# Redesigning a minibinder against thioredoxin from Bacillota

Target sequence: MREITDKEFYELSKTDSVKLFDFWAPWCGPCKMLAPVLEEVSNELTNIEFYKLNVDENQEAASEYGVMSIPTLLIMKNGEVLAEKSGYLPKEALKEFLSKY

Starting binder sequence: DLIKELLKAEKKFEKAVKKLAGDDPEAKEALKELRKDVKELEKEYRGGSSKRKIRRISRRVRKKGTKIAKKYISGDGSEPAFRFLQLAYKVERQ

Predicted starting complex, target first:
């Protein structure tokens, strides 16, 4: 999955495709557990673009969009937040969550 | 009150670090130094110091907090760590 900056987040979130943004940090245990799940799902769902933001280095998007905990998945299209999901999810729950996009 | 929320979050962050690090003397020293910086930030923030001075202190708080989190935080300690660091960033951006 591509790691991006706050600047790239603002540019990518405005585009027409459905995008998932993973807000994470290196010290976050649940974030590390979710990472391989996201990688697997990203290879199976080609209609969704997957990105990650390290919140230690990129604090603006998390603050602006009211991210209250990590990991948090933010689903966006055309500058709009379609959904927000916090916490660890196993693969099948993540696929079900994303099925409506 | 942003600084009040930061102080509350700092206490929860320290509790999580102490639980995870136990009696590690480096952790105790790092938390003592962090606490000193947070108290300085409160004093300057409530005293109406310049935005530049408050930003400098809150950046130091955030950087020290990040180092502590990277070294000692795991599992369910992630939530109080994230909350504290996010509030320090909000004070920095004032």
């Amino acid at each position: 999955m591509r790691e991006i900056t706050d600047k790239e987040f603002y540019e990518l979130s405005k585009t027409d495709s459905v995008k998932l943004f993973d807000f994470w940090a290196p010290w976050c245990g649940p974030c590390k557990m979710l990472a391989p799940v996201l990688e697997e799902v990203s290879n199976e769902l080609t209609n969704i673009e997957f990105y990650k933001l390290n919140v230690d280095e990129n604090q603006e998007a998390a603050s602006e969009y009211g991210v209250m905990s990590i990991p948090t998945l933010l689903i966006m299209k055309n500058g709009e937040v379609l959904a927000e999901k916090s916490g660890y999810l196993p693969k099948e729950a993540l696929k079900e969550f994303l099925s409506k996009y | 009150d942003l600084i009040k929320e930061l102080l509350k979050a700092e206490k929860k962050f320290e509790k999580a670090v102490k639980k995870l690090a136990g009696d590690d003397p480096e952790a105790k020293e790092a938390l003592k130094e962090l606490r000193k910086d947070v108290k300085e930030l409160e004093k300057e923030y409530r005293g109406g110091s310049s935005k530049r001075k408050i930003r400098r202190i809150s950046r130091r708080v955030r950087k020290k907090g990040t180092k502590i989190a990277k070294k000692y935080i795991s599992g369910d300690g992630s939530e109080p760590a994230f909350r504290f660091l996010q509030l320090a960033y909000k004070v920095e951006r004032q």

Every structure and every effect described here came from a computer prediction, and none was measured.

## Design 1: A81→Q and Y89→F

Both replacements lay in the binder's helix 4, where A81 rested against the target's W27 and Y89 against its Q59 and S63. The design ranked lower than the starting binder, which remained the running best. No reliable binding arrangement emerged. Glutamine may have been too large for the space beside W27, or the tyrosine hydroxyl may have mattered among polar neighbours, but the two effects could not be separated.

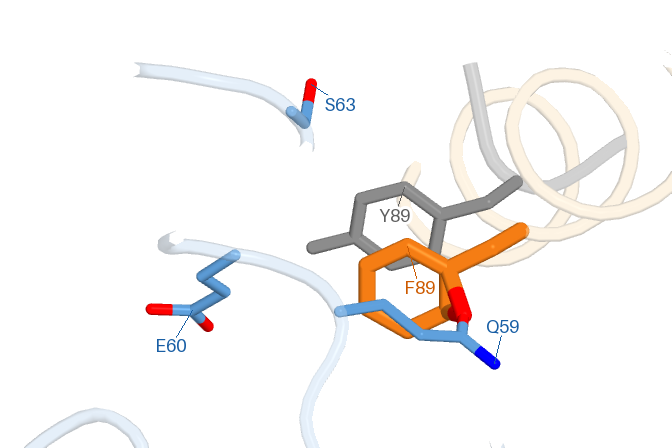
Y89→F near the target's Q59, E60 and S63, with the old side chain in gray, the new one in orange and target residues in blue. Dashes in these pictures mark polar contacts in a single prediction; the discussion ignores those that don't recur across predictions.

## Design 2: R62→L and K70→R

In the binder's helix 3, R62 grazed the target's D56 and Q59, while K70 grazed W27 and D56. Computed binding stayed about level, and the pair was not kept. L62 only brushed Q59. R70 formed a salt bridge with the target's D56, but a bridge between the binder's R93 and the target's E60 disappeared. One charge pair may simply have offset the other.

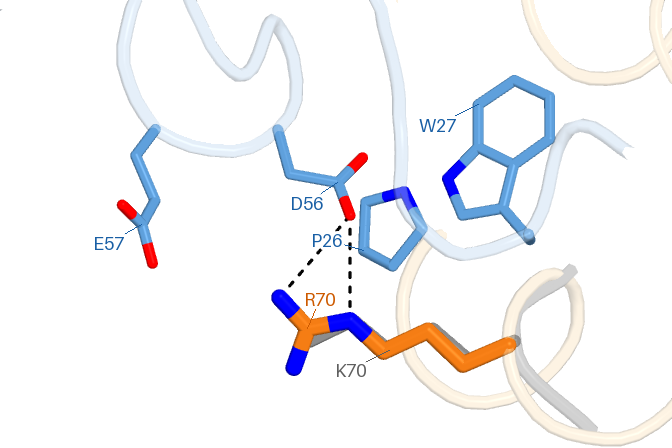
K70→R with the target's P26, W27, D56 and E57.

## Design 3: T66→P

T66, also in the binder's helix 3, made only glancing contact with the target's D56. With proline there, the ranking was essentially unchanged, so the starting binder stayed in place. The proline ring settled against D56, and the binder's R62 gained a hydrogen bond to the target's Q59. Proline lacks the backbone NH that normally supports a helix, a cost that might have cancelled the closer contact.

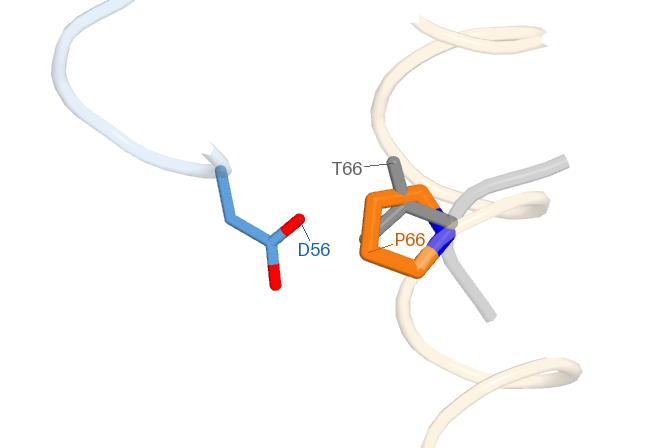
T66→P beside the target's D56.

## Design 4: A81→R

This time the binder's A81, whose methyl group lay against the target's W27, was replaced on its own. Computed binding went down, and alanine was retained. The model could no longer place the binder with confidence. Both arginine here and glutamine in design 1 are much longer and more polar than alanine, which suggested that the space against the tryptophan suited a small, nonpolar side chain.

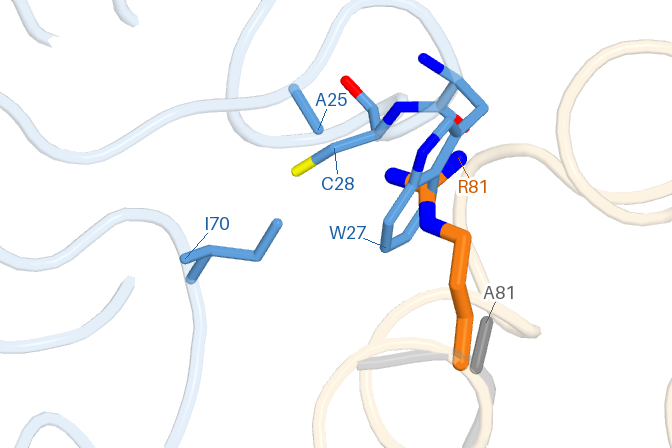
A81→R, laid onto the earlier design's pose, with the target's A25, W27, C28 and I70.

## Design 5: A69→V

The binder's A69 met the same target tryptophan, W27, from helix 3. The valine design ranked about the same as the running best and was set aside. V69 lay against W27 as alanine had and reached no new partner. Apparently there was room for a slightly larger hydrophobic group, but little to gain from it.

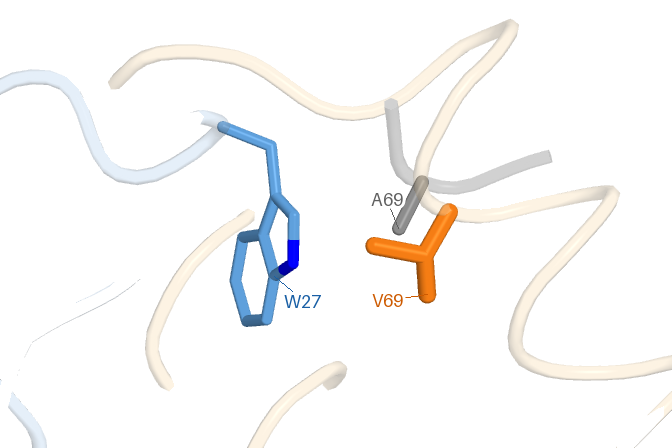
A69→V next to the target's W27.

## Design 6: R62→K and F82→N

The binder's R62 lightly touched the target's D56 and Q59, while F82, in helix 4, nestled against V55 and the loop residues V67, M68, S69 and I70. Together the replacements ranked lower, and neither was kept. The prediction gave no dependable arrangement for the complex. Asparagine seemed the likelier cause, since a small amide would cover that largely hydrophobic patch poorly, although it was not tested alone.

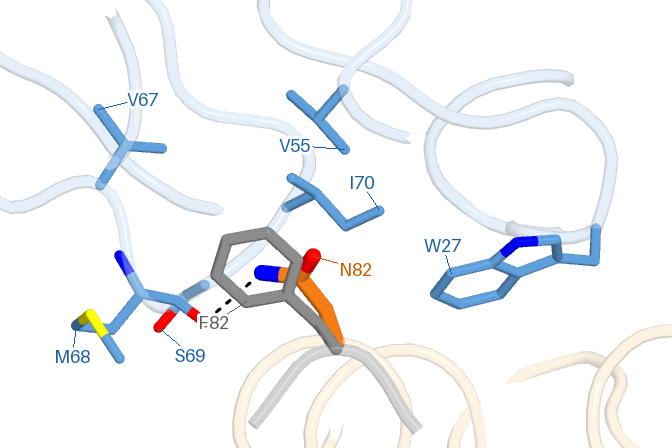
F82→N among the target's W27, V55, V67, M68, S69 and I70.

## Design 7: S78→I

S78, in the binder's helix 4, sat against the target's W27 and C28. Computed binding went up with isoleucine, and this design became the running best. I78 held on to both neighbours and also reached the target's P30. Tryptophan, cysteine and proline offer a mostly nonpolar surface, which a branched hydrocarbon probably covered better than serine's short, hydroxyl-bearing side chain.

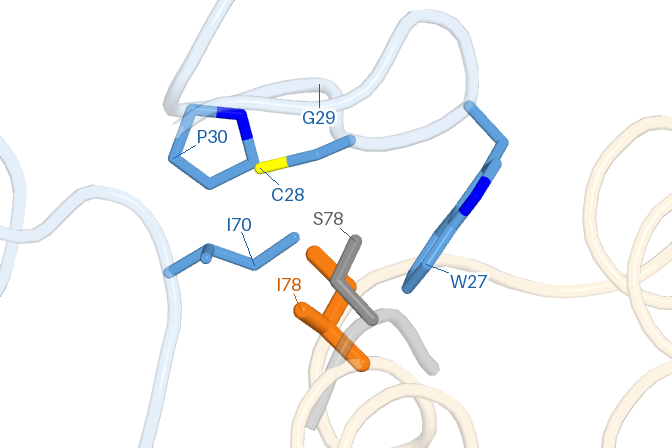
S78→I with the target's W27, C28, G29, P30 and I70.

## Design 8: E79→N and Q86→I

In helix 4 of the new running best, E79 skimmed the target's M68, and Q86 skimmed A62 and S63. The pair ranked higher, and both replacements were carried forward.

N79 lay against the target's S69 and hydrogen-bonded to the backbone of I70, while I86 fitted against A62, S63 and M68. The binder's Y89 and K90 also gained contact with the target's S63, though L85 lost its contact with W27. A short amide suits an exposed loop backbone, and isoleucine suits alanine and methionine, so either replacement or both could have helped.

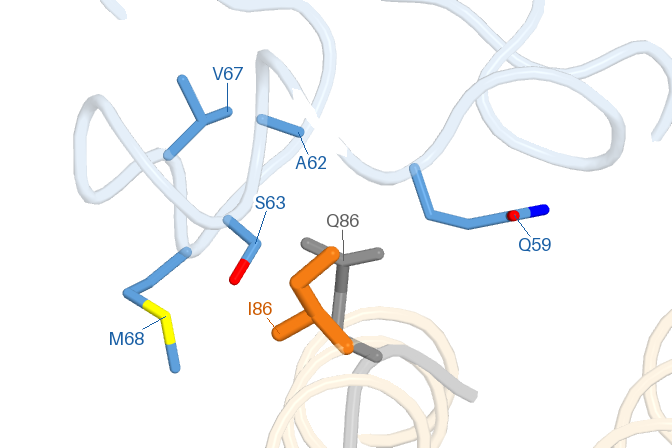
Q86→I with the target's Q59, A62, S63, V67 and M68.

## Design 9: T66→P

The binder's T66 still only brushed the target's D56, and proline was now tried alongside I78, N79 and I86. This design ranked above the running best and took its place.

P66 again rested on D56, and the binder's L85 now met the target's V55 and Q59. Meanwhile N79 lost its backbone hydrogen bond, and I86 drew away from the target's A62 and M68. Proline may have shifted how the helices sat, to the benefit of L85. The same replacement had made no difference in design 3, so its value appeared to depend on the surrounding sequence.

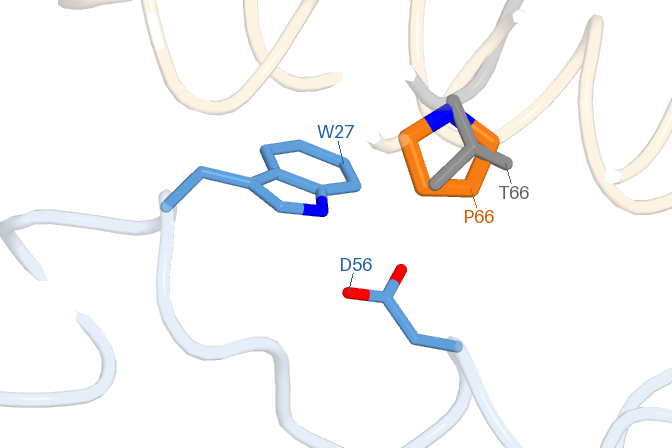
T66→P with the target's W27 and D56.

## Design 10: L87→A

L87 lay in the binder's helix 4 and had no consistent contact with the target. Shortening it to alanine raised computed binding, giving a new running best. A87 made no lasting contact either, but the binder's R62 came to rest against the target's Q59. The contacts did little to explain the gain, which may have come indirectly through the packing of the binder's own helices.

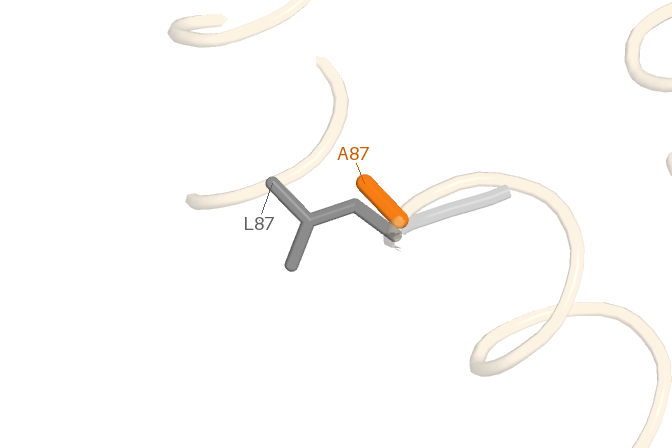
L87→A, with no target residue close enough to be drawn.

## Design 11: R62→K and Y89→N

The binder's R62 now leaned on the target's Q59, and the ring of Y89 spread across Q59, E60 and S63. The double replacement ranked lower and was dropped.

K62 hydrogen-bonded to Q59, while N89 touched Q59 and hydrogen-bonded to E60 but no longer reached S63. The binder's R93 also regained its salt bridge with E60. These polar links apparently did not make up for lost packing, though the decline could not be assigned to either replacement.

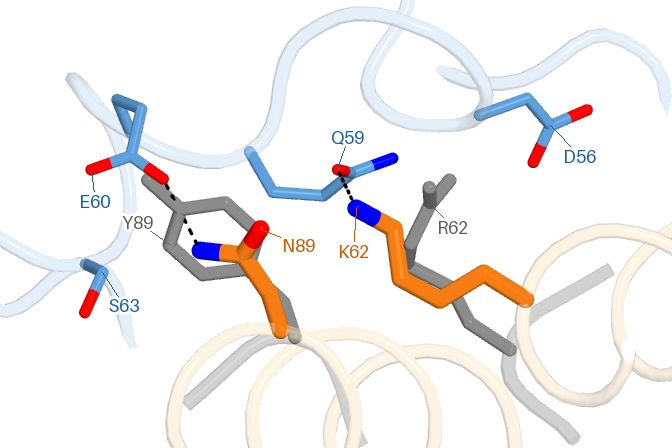
Y89→N and R62→K with the target's D56, Q59, E60 and S63.

## Design 12: Y89→R

Here the only replacement was at the binder's Y89, which covered Q59, E60 and S63 on a target helix. Computed binding fell sharply, and tyrosine stayed.

R89 lay along Q59 and E60 and formed a salt bridge with E60, but contact with S63 was gone, and the binder's R62 no longer packed against Q59. Elsewhere, the binder's K70 met the target's W27, R83 met M68, and N79 recovered its bond to the I70 backbone. As with asparagine, losing the ring meant losing S63, which suggested that broad, flat coverage was worth more here than a charge pair exposed to water.

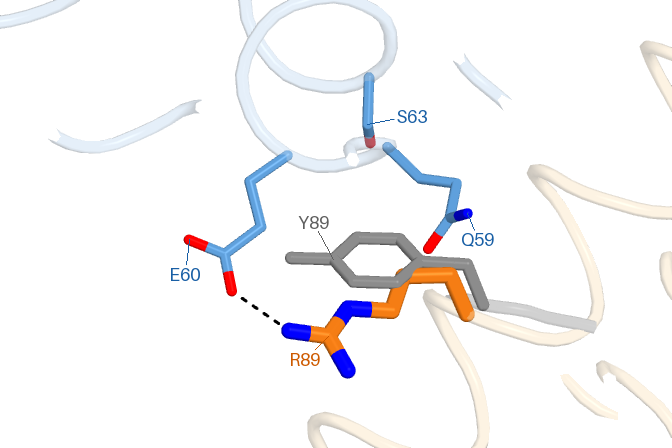
Y89→R with the target's Q59, E60 and S63.

## Design 13: L85→M and K90→M

In the binder's helix 4, L85 sat against the target's V55 and Q59, while K90 only grazed S63. This design ranked far below the running best and was not kept.

M85 left V55 and Q59 for W27, whereas M90 grazed S63 much as lysine had. The binder's I86 lost contact with S63, R62 traded its packing on Q59 for a hydrogen bond, and N79 bonded to the target's I70 backbone. The larger rearrangement at position 85 made it the stronger suspect, but this pair alone could not settle the matter.

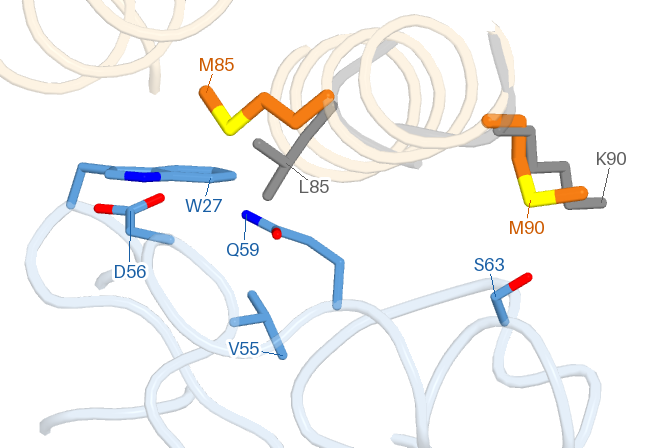
L85→M and K90→M with the target's W27, V55, D56, Q59 and S63.

## Design 14: N79→P

The binder's N79 rested on S69 in the target's loop. Proline left computed binding about where it was, and asparagine was retained. P79 made only slight contact with S69. Since that contact could loosen at no apparent cost, the asparagine side chain probably contributed little in this version of the binder.

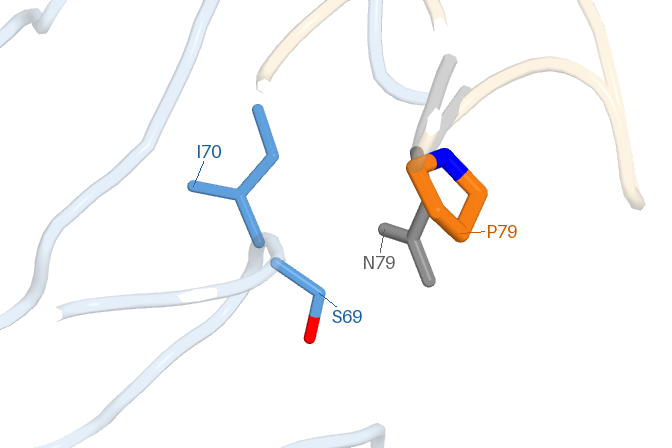
N79→P beside the target's S69 and I70.

## Design 15: L85→M

The binder's L85, against the target's V55 and Q59, was next replaced with K90 left intact. Computed binding went down steeply, so leucine remained. M85 again turned to W27, and N79 again bonded to the target's I70 backbone. This replacement alone was therefore enough to cause a large drop like that in design 13. Both side chains are hydrophobic, so shape probably mattered: branched leucine fitted against V55 and Q59, while the longer, more flexible methionine settled elsewhere.

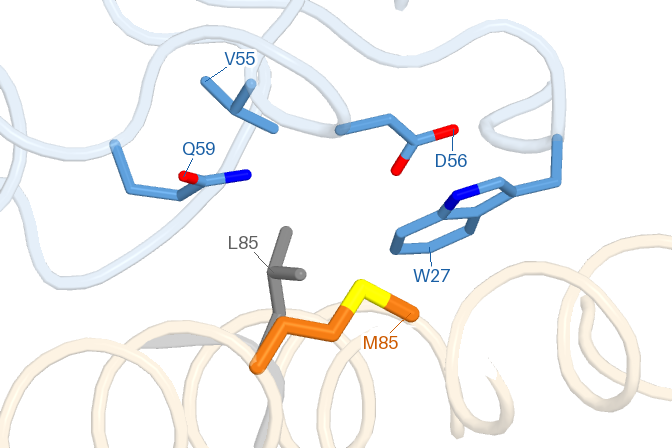
L85→M with the target's W27, V55, D56 and Q59.

## Design 16: I78→S

By now the binder's I78 touched the target's W27, C28, P30 and I70. Restoring the original serine produced a design that ranked lower, and isoleucine was kept. S78 reached only W27 and C28. Hydrogen bonds from the binder's R62 to Q59 and N79 to the I70 backbone, along with contact between R83 and the target's M68, did not compensate. The reversal agreed with design 7, supporting the idea that this patch favored hydrophobic bulk.

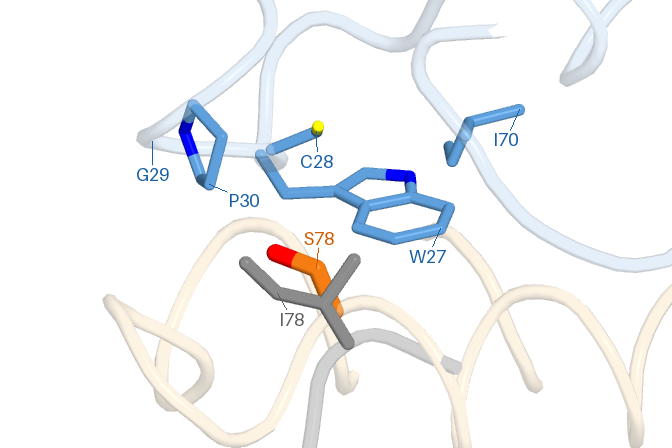
I78→S with the target's W27, C28, G29, P30 and I70.

## Design 17: R93→K

R93, near the end of the binder's helix 4, was only just in contact with the target's E60. The lysine design ranked level with the running best and was not adopted. K93 had no persistent target partner. The salt bridge seen here in the starting binder had already faded, so there was probably little left to lose.

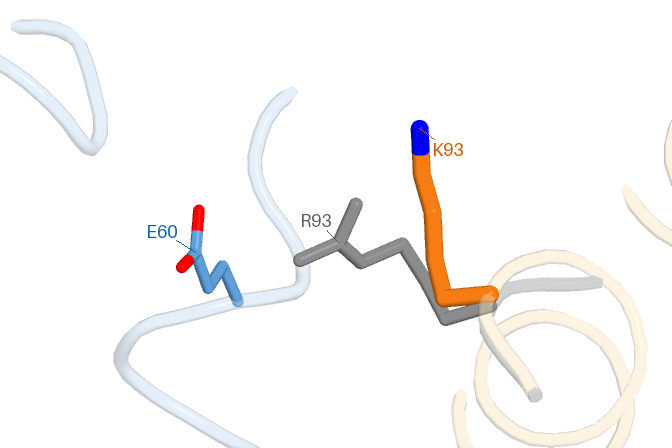
R93→K near the target's E60.

## Design 18: R62→G

The binder's R62 lay against the target's Q59 from helix 3. With glycine in its place, computed binding went down, and arginine stayed. G62 made no regular contact with the target. Losing the side chain may have mattered, as may glycine's tendency to loosen a helix. Leucine had been tolerated in design 2, in an earlier sequence and alongside another replacement, so a need for positive charge was not established.

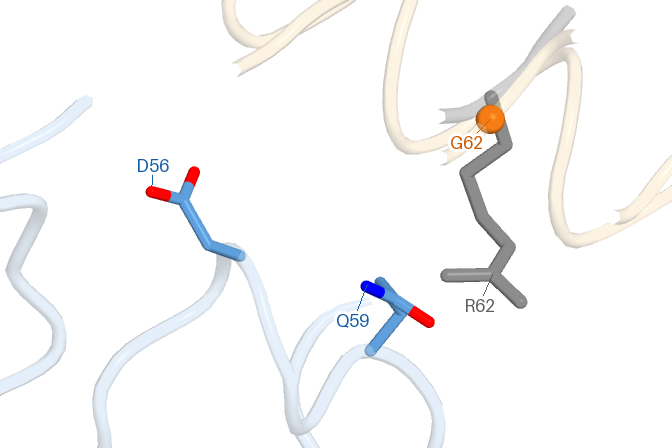
R62→G with the target's D56 and Q59.

## The overall best design

Design 10 was the best overall, carrying T66→P, S78→I, E79→N, Q86→I and L87→A. It ranked far higher than the starting binder, and its interface was predicted with confidence.

Final binder sequence: DLIKELLKAEKKFEKAVKKLAGDDPEAKEALKELRKDVKELEKEYRGGSSKRKIRRISRRVRKKGPKIAKKYISGDGINPAFRFLIAAYKVERQ

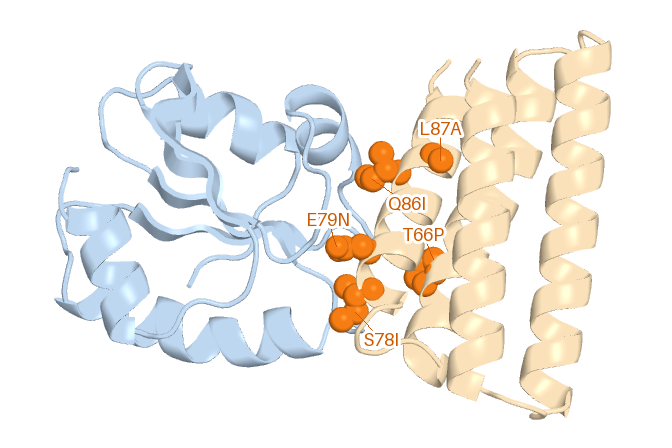
The whole final complex, with the target in pale blue, the binder in pale orange and the side chains that differ from the start as orange spheres.

## What this target wanted from a binder

The predictions favored close, well-shaped packing, mostly from the binder's helix 4. Around the target's W27, they preferred a branched hydrophobic residue at binder position 78, reaching C28, P30 and I70, and a small alanine at 81. Position 69 accepted alanine or valine. The binder's F82 covered the target's V55 and the loop from V67 to I70, and R83 hydrogen-bonded to the M68 backbone, though neither was tested alone.

Along the target's helix, the clearest preferences were leucine at binder position 85, against V55 and Q59, and tyrosine at 89, across Q59, E60 and S63. I86 sat against Q59 and S63, but its benefit was never separated from that of N79. Arginine at 62 was preferred to glycine, proline at 66 helped only in the later sequence, and alanine at 87 helped without a steady contact of its own. Positions 79 and 93 tolerated the single replacements tried.

The predictions argued against long polar side chains at 81, serine at 78, methionine at 85 and arginine at 89, and probably against a small polar residue at 82. Above all, they disfavored giving up a snug fit for an extra hydrogen bond or salt bridge, since such links appeared repeatedly in designs that ranked lower.